The target is a methyltransferase domain-containing protein from Carboxydocella.

Target sequence: MAAVKSLLLLEPLFQREKVRRVLDYGAGTLRNTRYLLNRGYTVYITDLPAQLEKVAGQARTSGVKGILAVDELEDTSLCLDLVTCNFVFNIIEDEREKQRLLSNVWRNLRPGGLFLLDVAYRRPGSGRNTLTEEEIEARVIPAGFSRVAVICRGQTLTVLFRRVPLVATKMVS

Starting nanobody binder, numbered sequentially along the chain: QVQLVETGGGLVQPGGSLRLSCTASGFIFGIPGMTWYRQAPGKQRELVAVILIRDGTTNYTDSVRGRFTISRDNTKNMVYLQMNSLKPEDTAVYYCNVPQYNSWGQGTQVTVSS

This is the structural model for those sequences.
Amino acid sequence: MAAVKSLLLLEPLFQREKVRRVLDYGAGTLRNTRYLLNRGYTVYITDLPAQLEKVAGQARTSGVKGILAVDELEDTSLCLDLVTCNFVFNIIEDEREKQRLLSNVWRNLRPGGLFLLDVAYRRPGSGRNTLTEEEIEARVIPAGFSRVAVICRGQTLTVLFRRVPLVATKMVS
Amino acid sequence: QVQLVETGGGLVQPGGSLRLSCTASGFIFGIPGMTWYRQAPGKQRELVAVILIRDGTTNYTDSVRGRFTISRDNTKNMVYLQMNSLKPEDTAVYYCNVPQYNSWGQGTQVTVSS
Repeated sequence: MAAVKSLLLLEPLFQREKVRRVLDYGAGTLRNTRYLLNRGYTVYITDLPAQLEKVAGQARTSGVKGILAVDELEDTSLCLDLVTCNFVFNIIEDEREKQRLLSNVWRNLRPGGLFLLDVAYRRPGSGRNTLTEEEIEARVIPAGFSRVAVICRGQTLTVLFRRVPLVATKMVS
Repeated sequence: QVQLVETGGGLVQPGGSLRLSCTASGFIFGIPGMTWYRQAPGKQRELVAVILIRDGTTNYTDSVRGRFTISRDNTKNMVYLQMNSLKPEDTAVYYCNVPQYNSWGQGTQVTVSS
């Protein structure tokens, strides 16, 4: 199974940015994970526990650096260069789970690290499980990202984000 | 550790106005934005409004654009939602949210009814 086209298209940028340590968020059957490993990246994976159970043996044999369930990621700061999330964000219906994903991504990227997001593109009036660029940005940007690039290919929307520096805020404890 | 408390909900007639407030407390460092969501009975939560802290940029879902205004107090960790020209379909529990931490308040009820 070939890797998703966004990885192929953006790999020259990943090399220019000196990306080495990557999280495959929603690793599924390890299609993209295997591609990244074969290209020499250090790859972590996350998915739902049931899916990780199915693929853990293959992941270890392939040389995956770490296998973390989504809830385990809440307690980590992996200082990664890149997180990829291919066709996962658009199928999560619960807004709290979407934010859990975004929080996990932000916390585990280094400052200035990259977040690659693929979704099924929604034109006005199309069905569920698709998103527009505006809908993606309204959720991702306030979670601590800035947009780097947008690529629209057929029914796929790819948005590349960068983790932005923290803004100092005085808070009442 | 981050606590969000919404206030300002209530019962109002169609065409009326309400102002919701969200007070953030606890240790919050460098939040990039705050949002309002709402949830009507039997529905999923939906995004209503966003404010980015760095530059004050705002965004709104289409159904409230032009009627609702999100704002913040630059000197406090407070965010407001001014709701004008209220309609029965705006009836919902409104939640304040800090997306970076996946932090939510308990919600405040807004009911728009004759």

All structures and outcomes here are predictions, with no experimental test behind them.

## Threonine at 26

What does threonine do in place of the binder's Gly26, a CDR1 residue that grazes the target's Met171, Val172 and Ser173? The design scores below its parent, the best design so far. Thr26 has no lasting target contact, and a new hydrogen bond from binder Gln44 to target Glu93 evidently does not compensate.

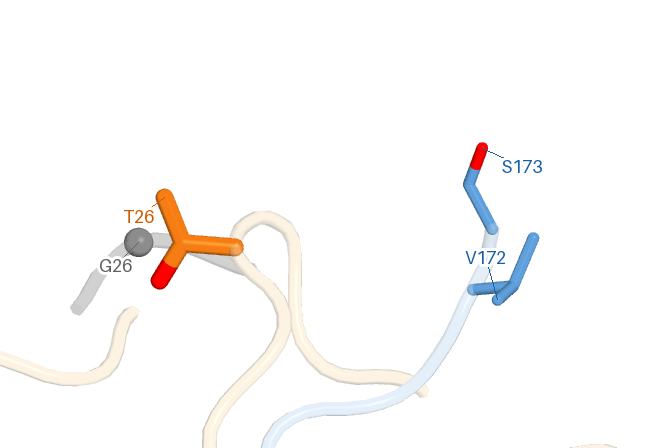
Threonine (orange) in place of Gly26 (gray), with target Val172 and Ser173 (blue). Throughout, dashed lines are the polar contacts of just the one model drawn; the text goes by what most predictions agree on, which may be fewer bonds.

## Serine at 99

Can serine serve in place of Pro99, which sits in CDR3 against the target's Gln99, Pro142 and Ala143? Computed binding goes down. Serine keeps Ala143 and hydrogen-bonds to Gln99 but leaves Pro142, while the binder's Thr35, Asn97 and Asn102 also lose contacts. The rigid ring may position its neighbors.

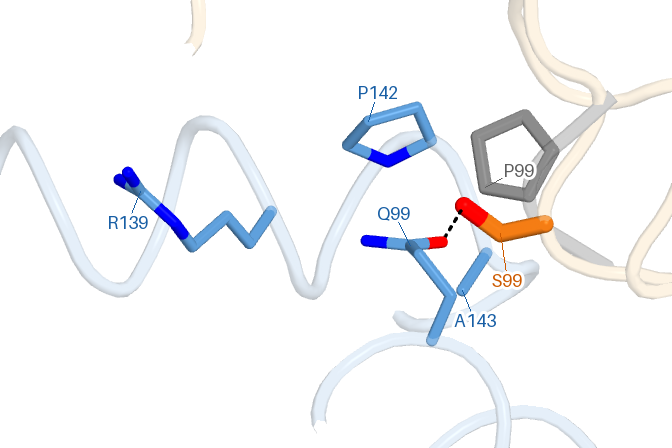
Serine in place of Pro99, with target Gln99, Pro142 and Ala143.

## Proline at 52

In CDR2, Leu52 rests on the target's Ile141 and Pro142, so what happens with proline in its place? The predicted effect is strongly negative. No reliable complex emerges, perhaps because proline shortens the side chain's reach and constrains the backbone.

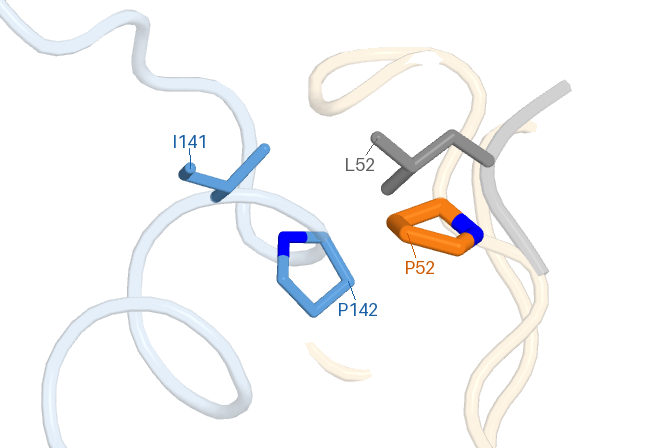
Proline in place of Leu52, overlaid on the parent's pose, with target Ile141 and Pro142.

## Methionine at 52

How about methionine in place of Leu52, against the same target pair? Computed binding goes up, and this design becomes the parent. Met52 still touches Ile141 and Pro142, so the gain may come from a flexible hydrophobic chain fitting them more closely.

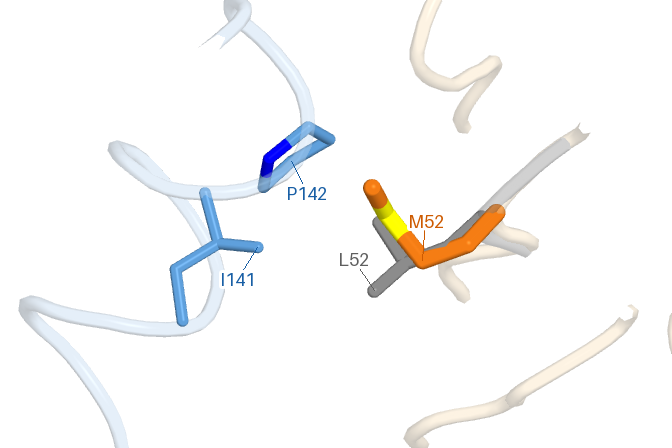
Methionine in place of Leu52, with target Ile141 and Pro142.

## Glycine at 100

CDR3's Gln100 lies against the target's Trp106 and Ala143 and makes a backbone hydrogen bond to its Ser103. What does glycine do in its place? The design scores far below the parent. Its placement is uncertain, but removing the side chain probably costs packing and loosens the loop.

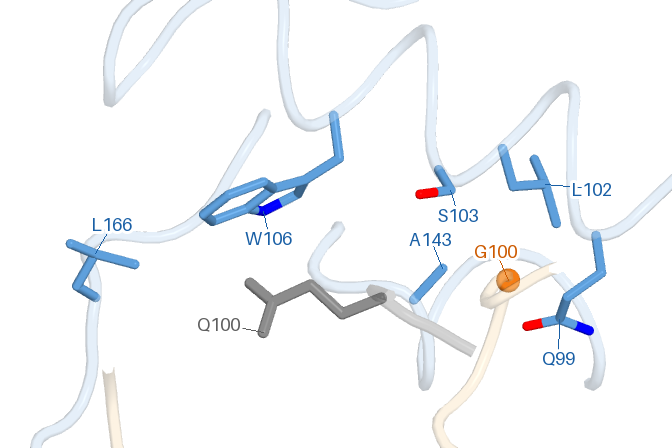
Glycine in place of Gln100, overlaid on the parent's pose, with target Ser103, Trp106 and Ala143.

## Asparagine at 30

What follows from asparagine in place of CDR1's Gly30, which shares a backbone hydrogen bond with the target's Val167? Computed binding is about level, and the parent stays. Asn30 only brushes target Leu166 and Val167, suggesting that the bond is dispensable.

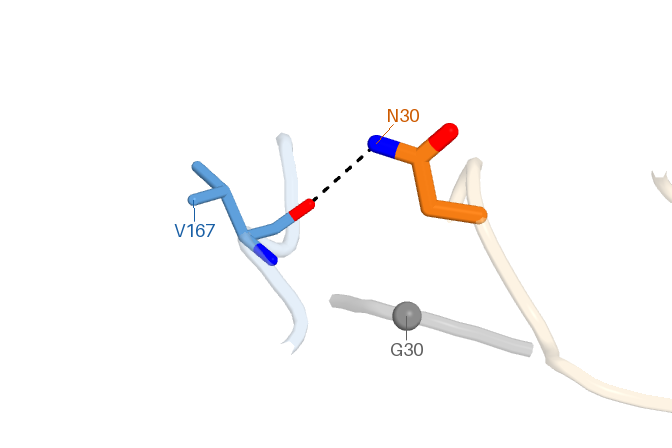
Asparagine in place of Gly30 near target Val167, with the parent overlaid on the new pose.

## Glutamate at 35, threonine at 50

Thr35 in CDR1 and Val50 in CDR2 both touch the target's Pro142, and Val50 also meets its Ala138. What about glutamate in place of Thr35 together with threonine in place of Val50? Computed binding drops sharply, with no dependable pose. Added charge and polarity may suit this nonpolar patch poorly, though neither swap can be blamed alone.

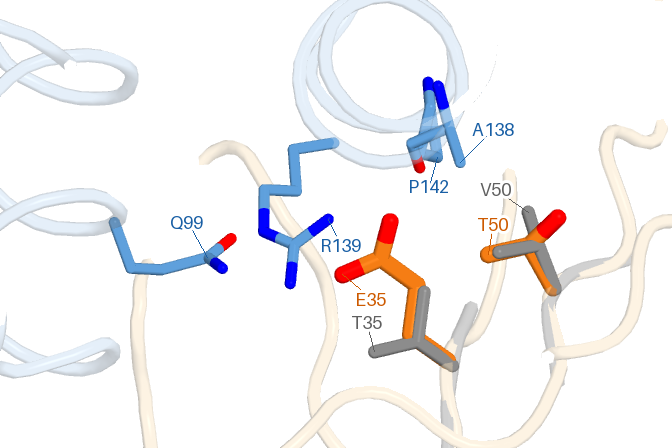
Glutamate and threonine in place of Thr35 and Val50, overlaid on the parent's pose, with target Ala138 and Pro142.

## Threonine at 59

Does threonine in place of Asn59 matter, given that this CDR2 residue skims the target's Glu134 and Ala138? The predicted effect is roughly neutral, and the swap is not kept. Threonine touches the same pair just as lightly, which may be why.

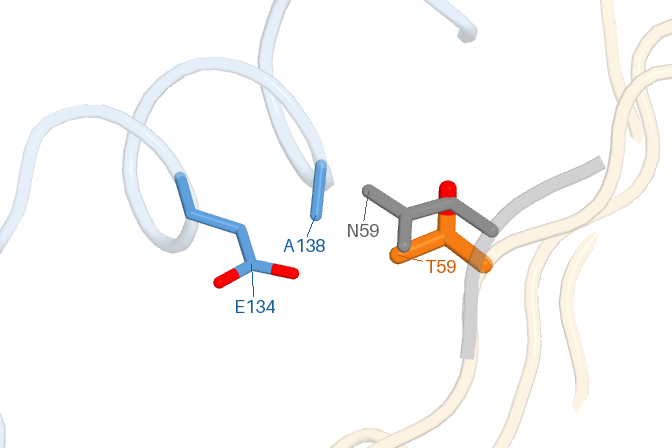
Threonine in place of Asn59, with target Glu134 and Ala138.

## Valine at 59

And valine in place of Asn59, beside those same target residues? The design scores far below the parent. Valine settles against both, but the binder's Gly33 and Gln100 lose their backbone hydrogen bonds to the target. Since similarly shaped threonine is tolerated, this spot near charged Glu134 may need a polar group.

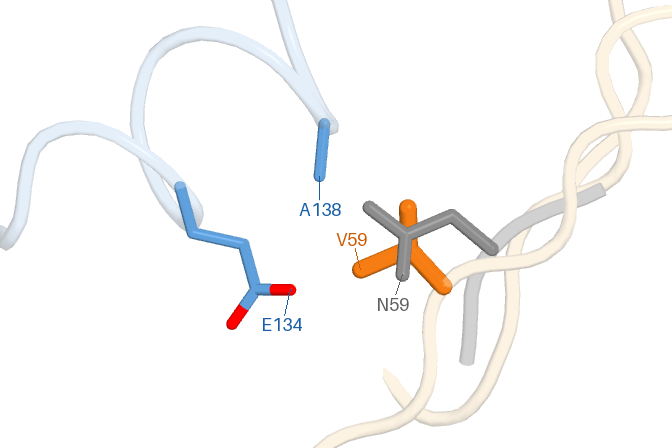
Valine in place of Asn59, with target Glu134 and Ala138.

## Histidine at 99

How does histidine fare in place of the binder's Pro99, among the target's Gln99, Pro142 and Ala143? The predicted effect is strongly negative, and no trustworthy pose results. Like serine, histidine gives up proline's rigidity, and its bulk may also crowd the site.

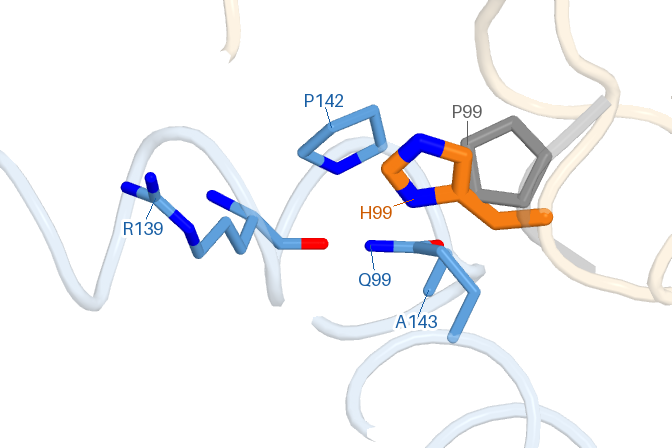
Histidine in place of Pro99, with target Gln99, Pro142 and Ala143.

## Serine at 26

What of serine in place of the binder's Gly26, now in faint contact with target Met171 and Val172? Computed binding goes down. Like threonine, serine finds no stable partner on the target, and the loop may prefer a backbone shape that glycine adopts more easily.

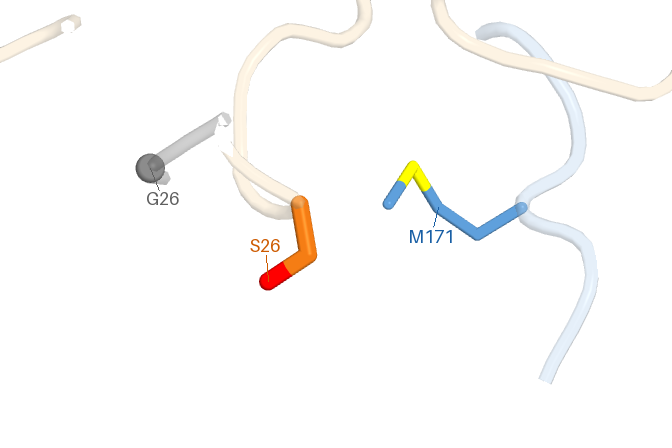
Serine in place of Gly26 near target Met171, with the parent overlaid on the new pose.

## Serine at 99, alongside Met52

With Met52 in the binder, what does serine do in place of Pro99, which still meets target Gln99, Pro142 and Ala143? It scores below the parent. Serine again trades Pro142 for a hydrogen bond to Gln99, and binder Arg65 loses its salt bridge to target Glu134. Proline's fit seems worth more than the new bond.

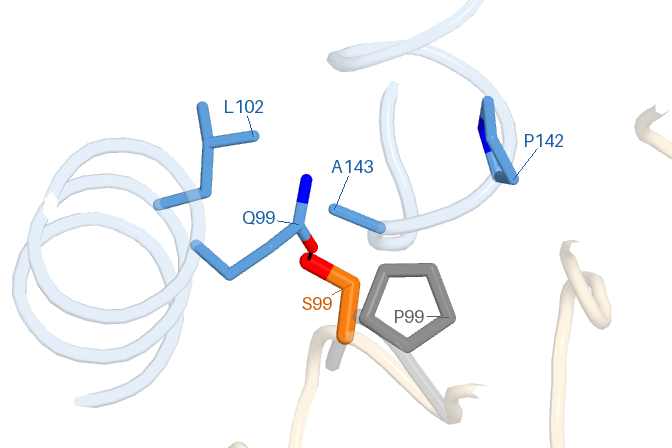
Serine in place of Pro99, with target Gln99, Leu102, Pro142 and Ala143.

## Valine at 33

CDR1's Gly33 hydrogen-bonds to the target's Pro142, backbone to backbone. What happens with valine in its place? Computed binding falls steeply. The complex cannot be modelled reliably, plausibly because a branched side chain blocks such a close approach.

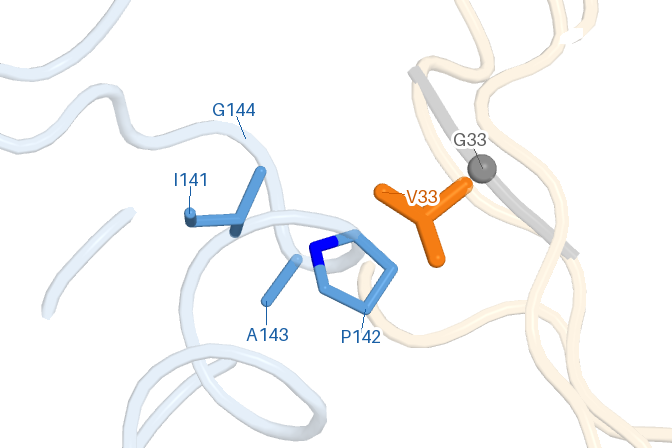
Valine in place of Gly33, overlaid on the parent's pose, with target Ile141 through Gly144.

## Glutamate at 32

What comes of glutamate in place of Pro32, which leans from CDR1 onto the target's Gly144? The design scores far below the parent. There is no convincing pose to inspect, but a charge would probably be costly on this largely nonpolar surface.

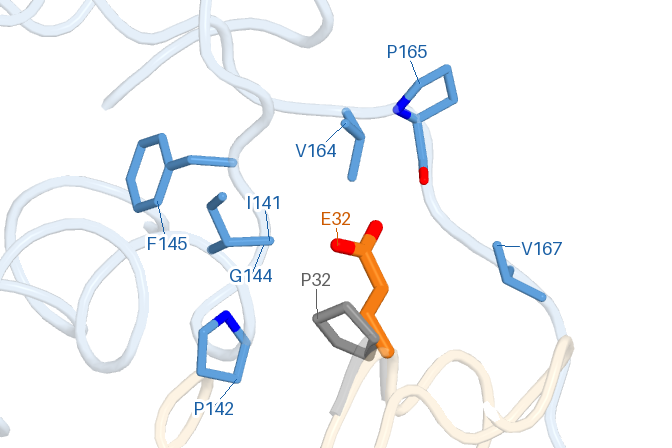
Glutamate in place of Pro32, overlaid on the parent's pose, with target Pro142, Gly144 and Val164.

## Lysine at 28, valine at 32

In CDR1, Ile28 touches the target's Met171 and Pro32 its Gly144. How about lysine in place of Ile28 with valine in place of Pro32? The predicted effect is positive, and both swaps carry forward. Lys28 forms a backbone hydrogen bond with target Thr169, while Val32 covers target Pro142, Gly144 and Leu166. Broader hydrophobic packing may help, but the swaps' contributions cannot be separated.

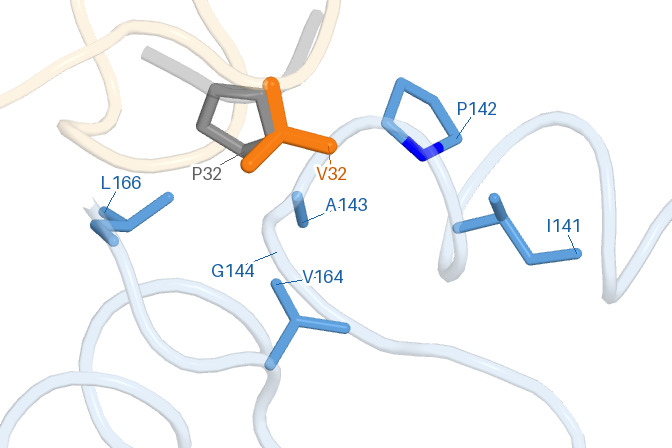
Valine in place of Pro32, with target Pro142, Gly144 and Leu166.

## Isoleucine at 52

Can isoleucine serve in place of the binder's Met52, against target Ile141 and Pro142? Computed binding goes down sharply. Ile52 holds no consistent contact, and binder Arg45 and Asn97 lose contacts too. Leucine and methionine both reach this patch, so isoleucine's branching beside the backbone may be the obstacle.

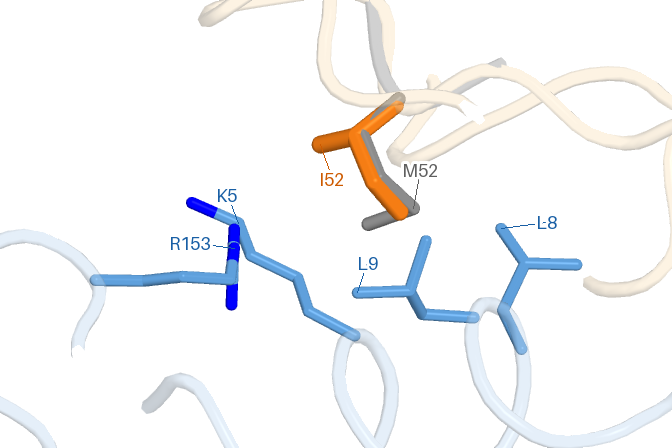
Isoleucine in place of Met52, with target Lys5, Leu8, Leu9 and Arg153 and the parent overlaid on the new pose.

## Threonine at 97

What does threonine do in place of CDR3's Asn97, a hydrogen-bond partner of the target's Gln99? The design scores above the parent and replaces it. Thr97 keeps the bond, and the binder's framework Trp104 gains contact with target Glu95. The more compact side chain may let the surfaces settle closer.

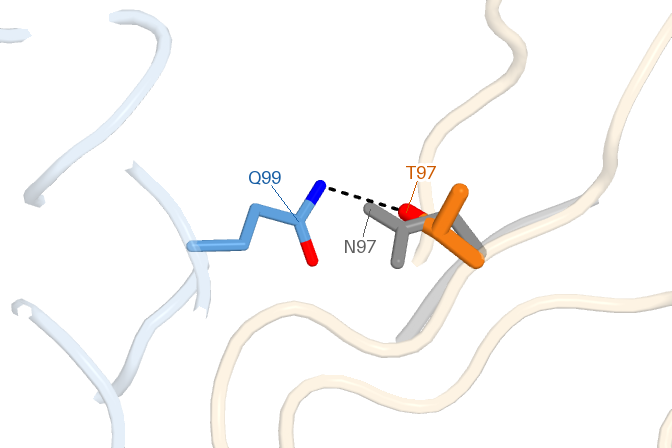
Threonine in place of Asn97, with target Gln99.

## What this target wants

The best design carries Lys28, Val32, Met52 and Thr97, scores far above the start, and has a confidently predicted interface.

Its sequence: QVQLVETGGGLVQPGGSLRLSCTASGFKFGIVGMTWYRQAPGKQRELVAVIMIRDGTTNYTDSVRGRFTISRDNTKNMVYLQMNSLKPEDTAVYYCTVPQYNSWGQGTQVTVSS

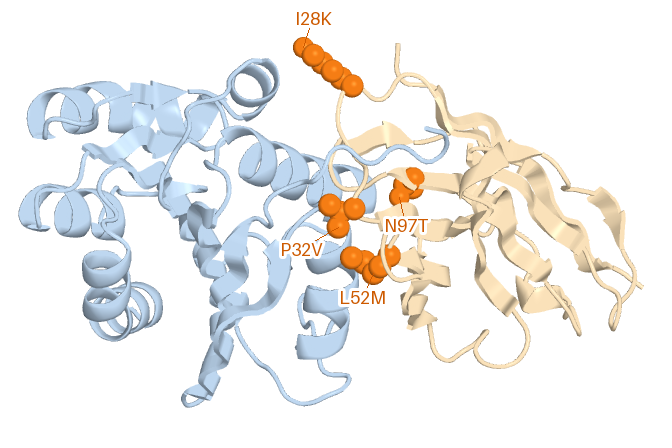
The final complex, with the target pale blue, the binder pale orange and the changed side chains as orange spheres.

The predictions favor a close, mostly nonpolar fit around the target's Ile141 to Gly144. On the binder, that means glycine at 33 for the backbone bond, flexible methionine at 52 and proline at 99, with Thr35 and Val50 retained. Valine at 32 is supported only alongside Lys28.

Along the target helix from Glu95 to Trp106, they favor a small hydrogen-bonding threonine at binder position 97 and glutamine at 100. The binder's aromatic Tyr37, Tyr101 and Trp104 also line this helix, though no swap tests them.

The predictions argue against adding negative charge near target Pro142 and, on the binder, against proline or isoleucine at 52, valine at 59, glycine at 100, and giving up Gly26, Gly33 or Pro99.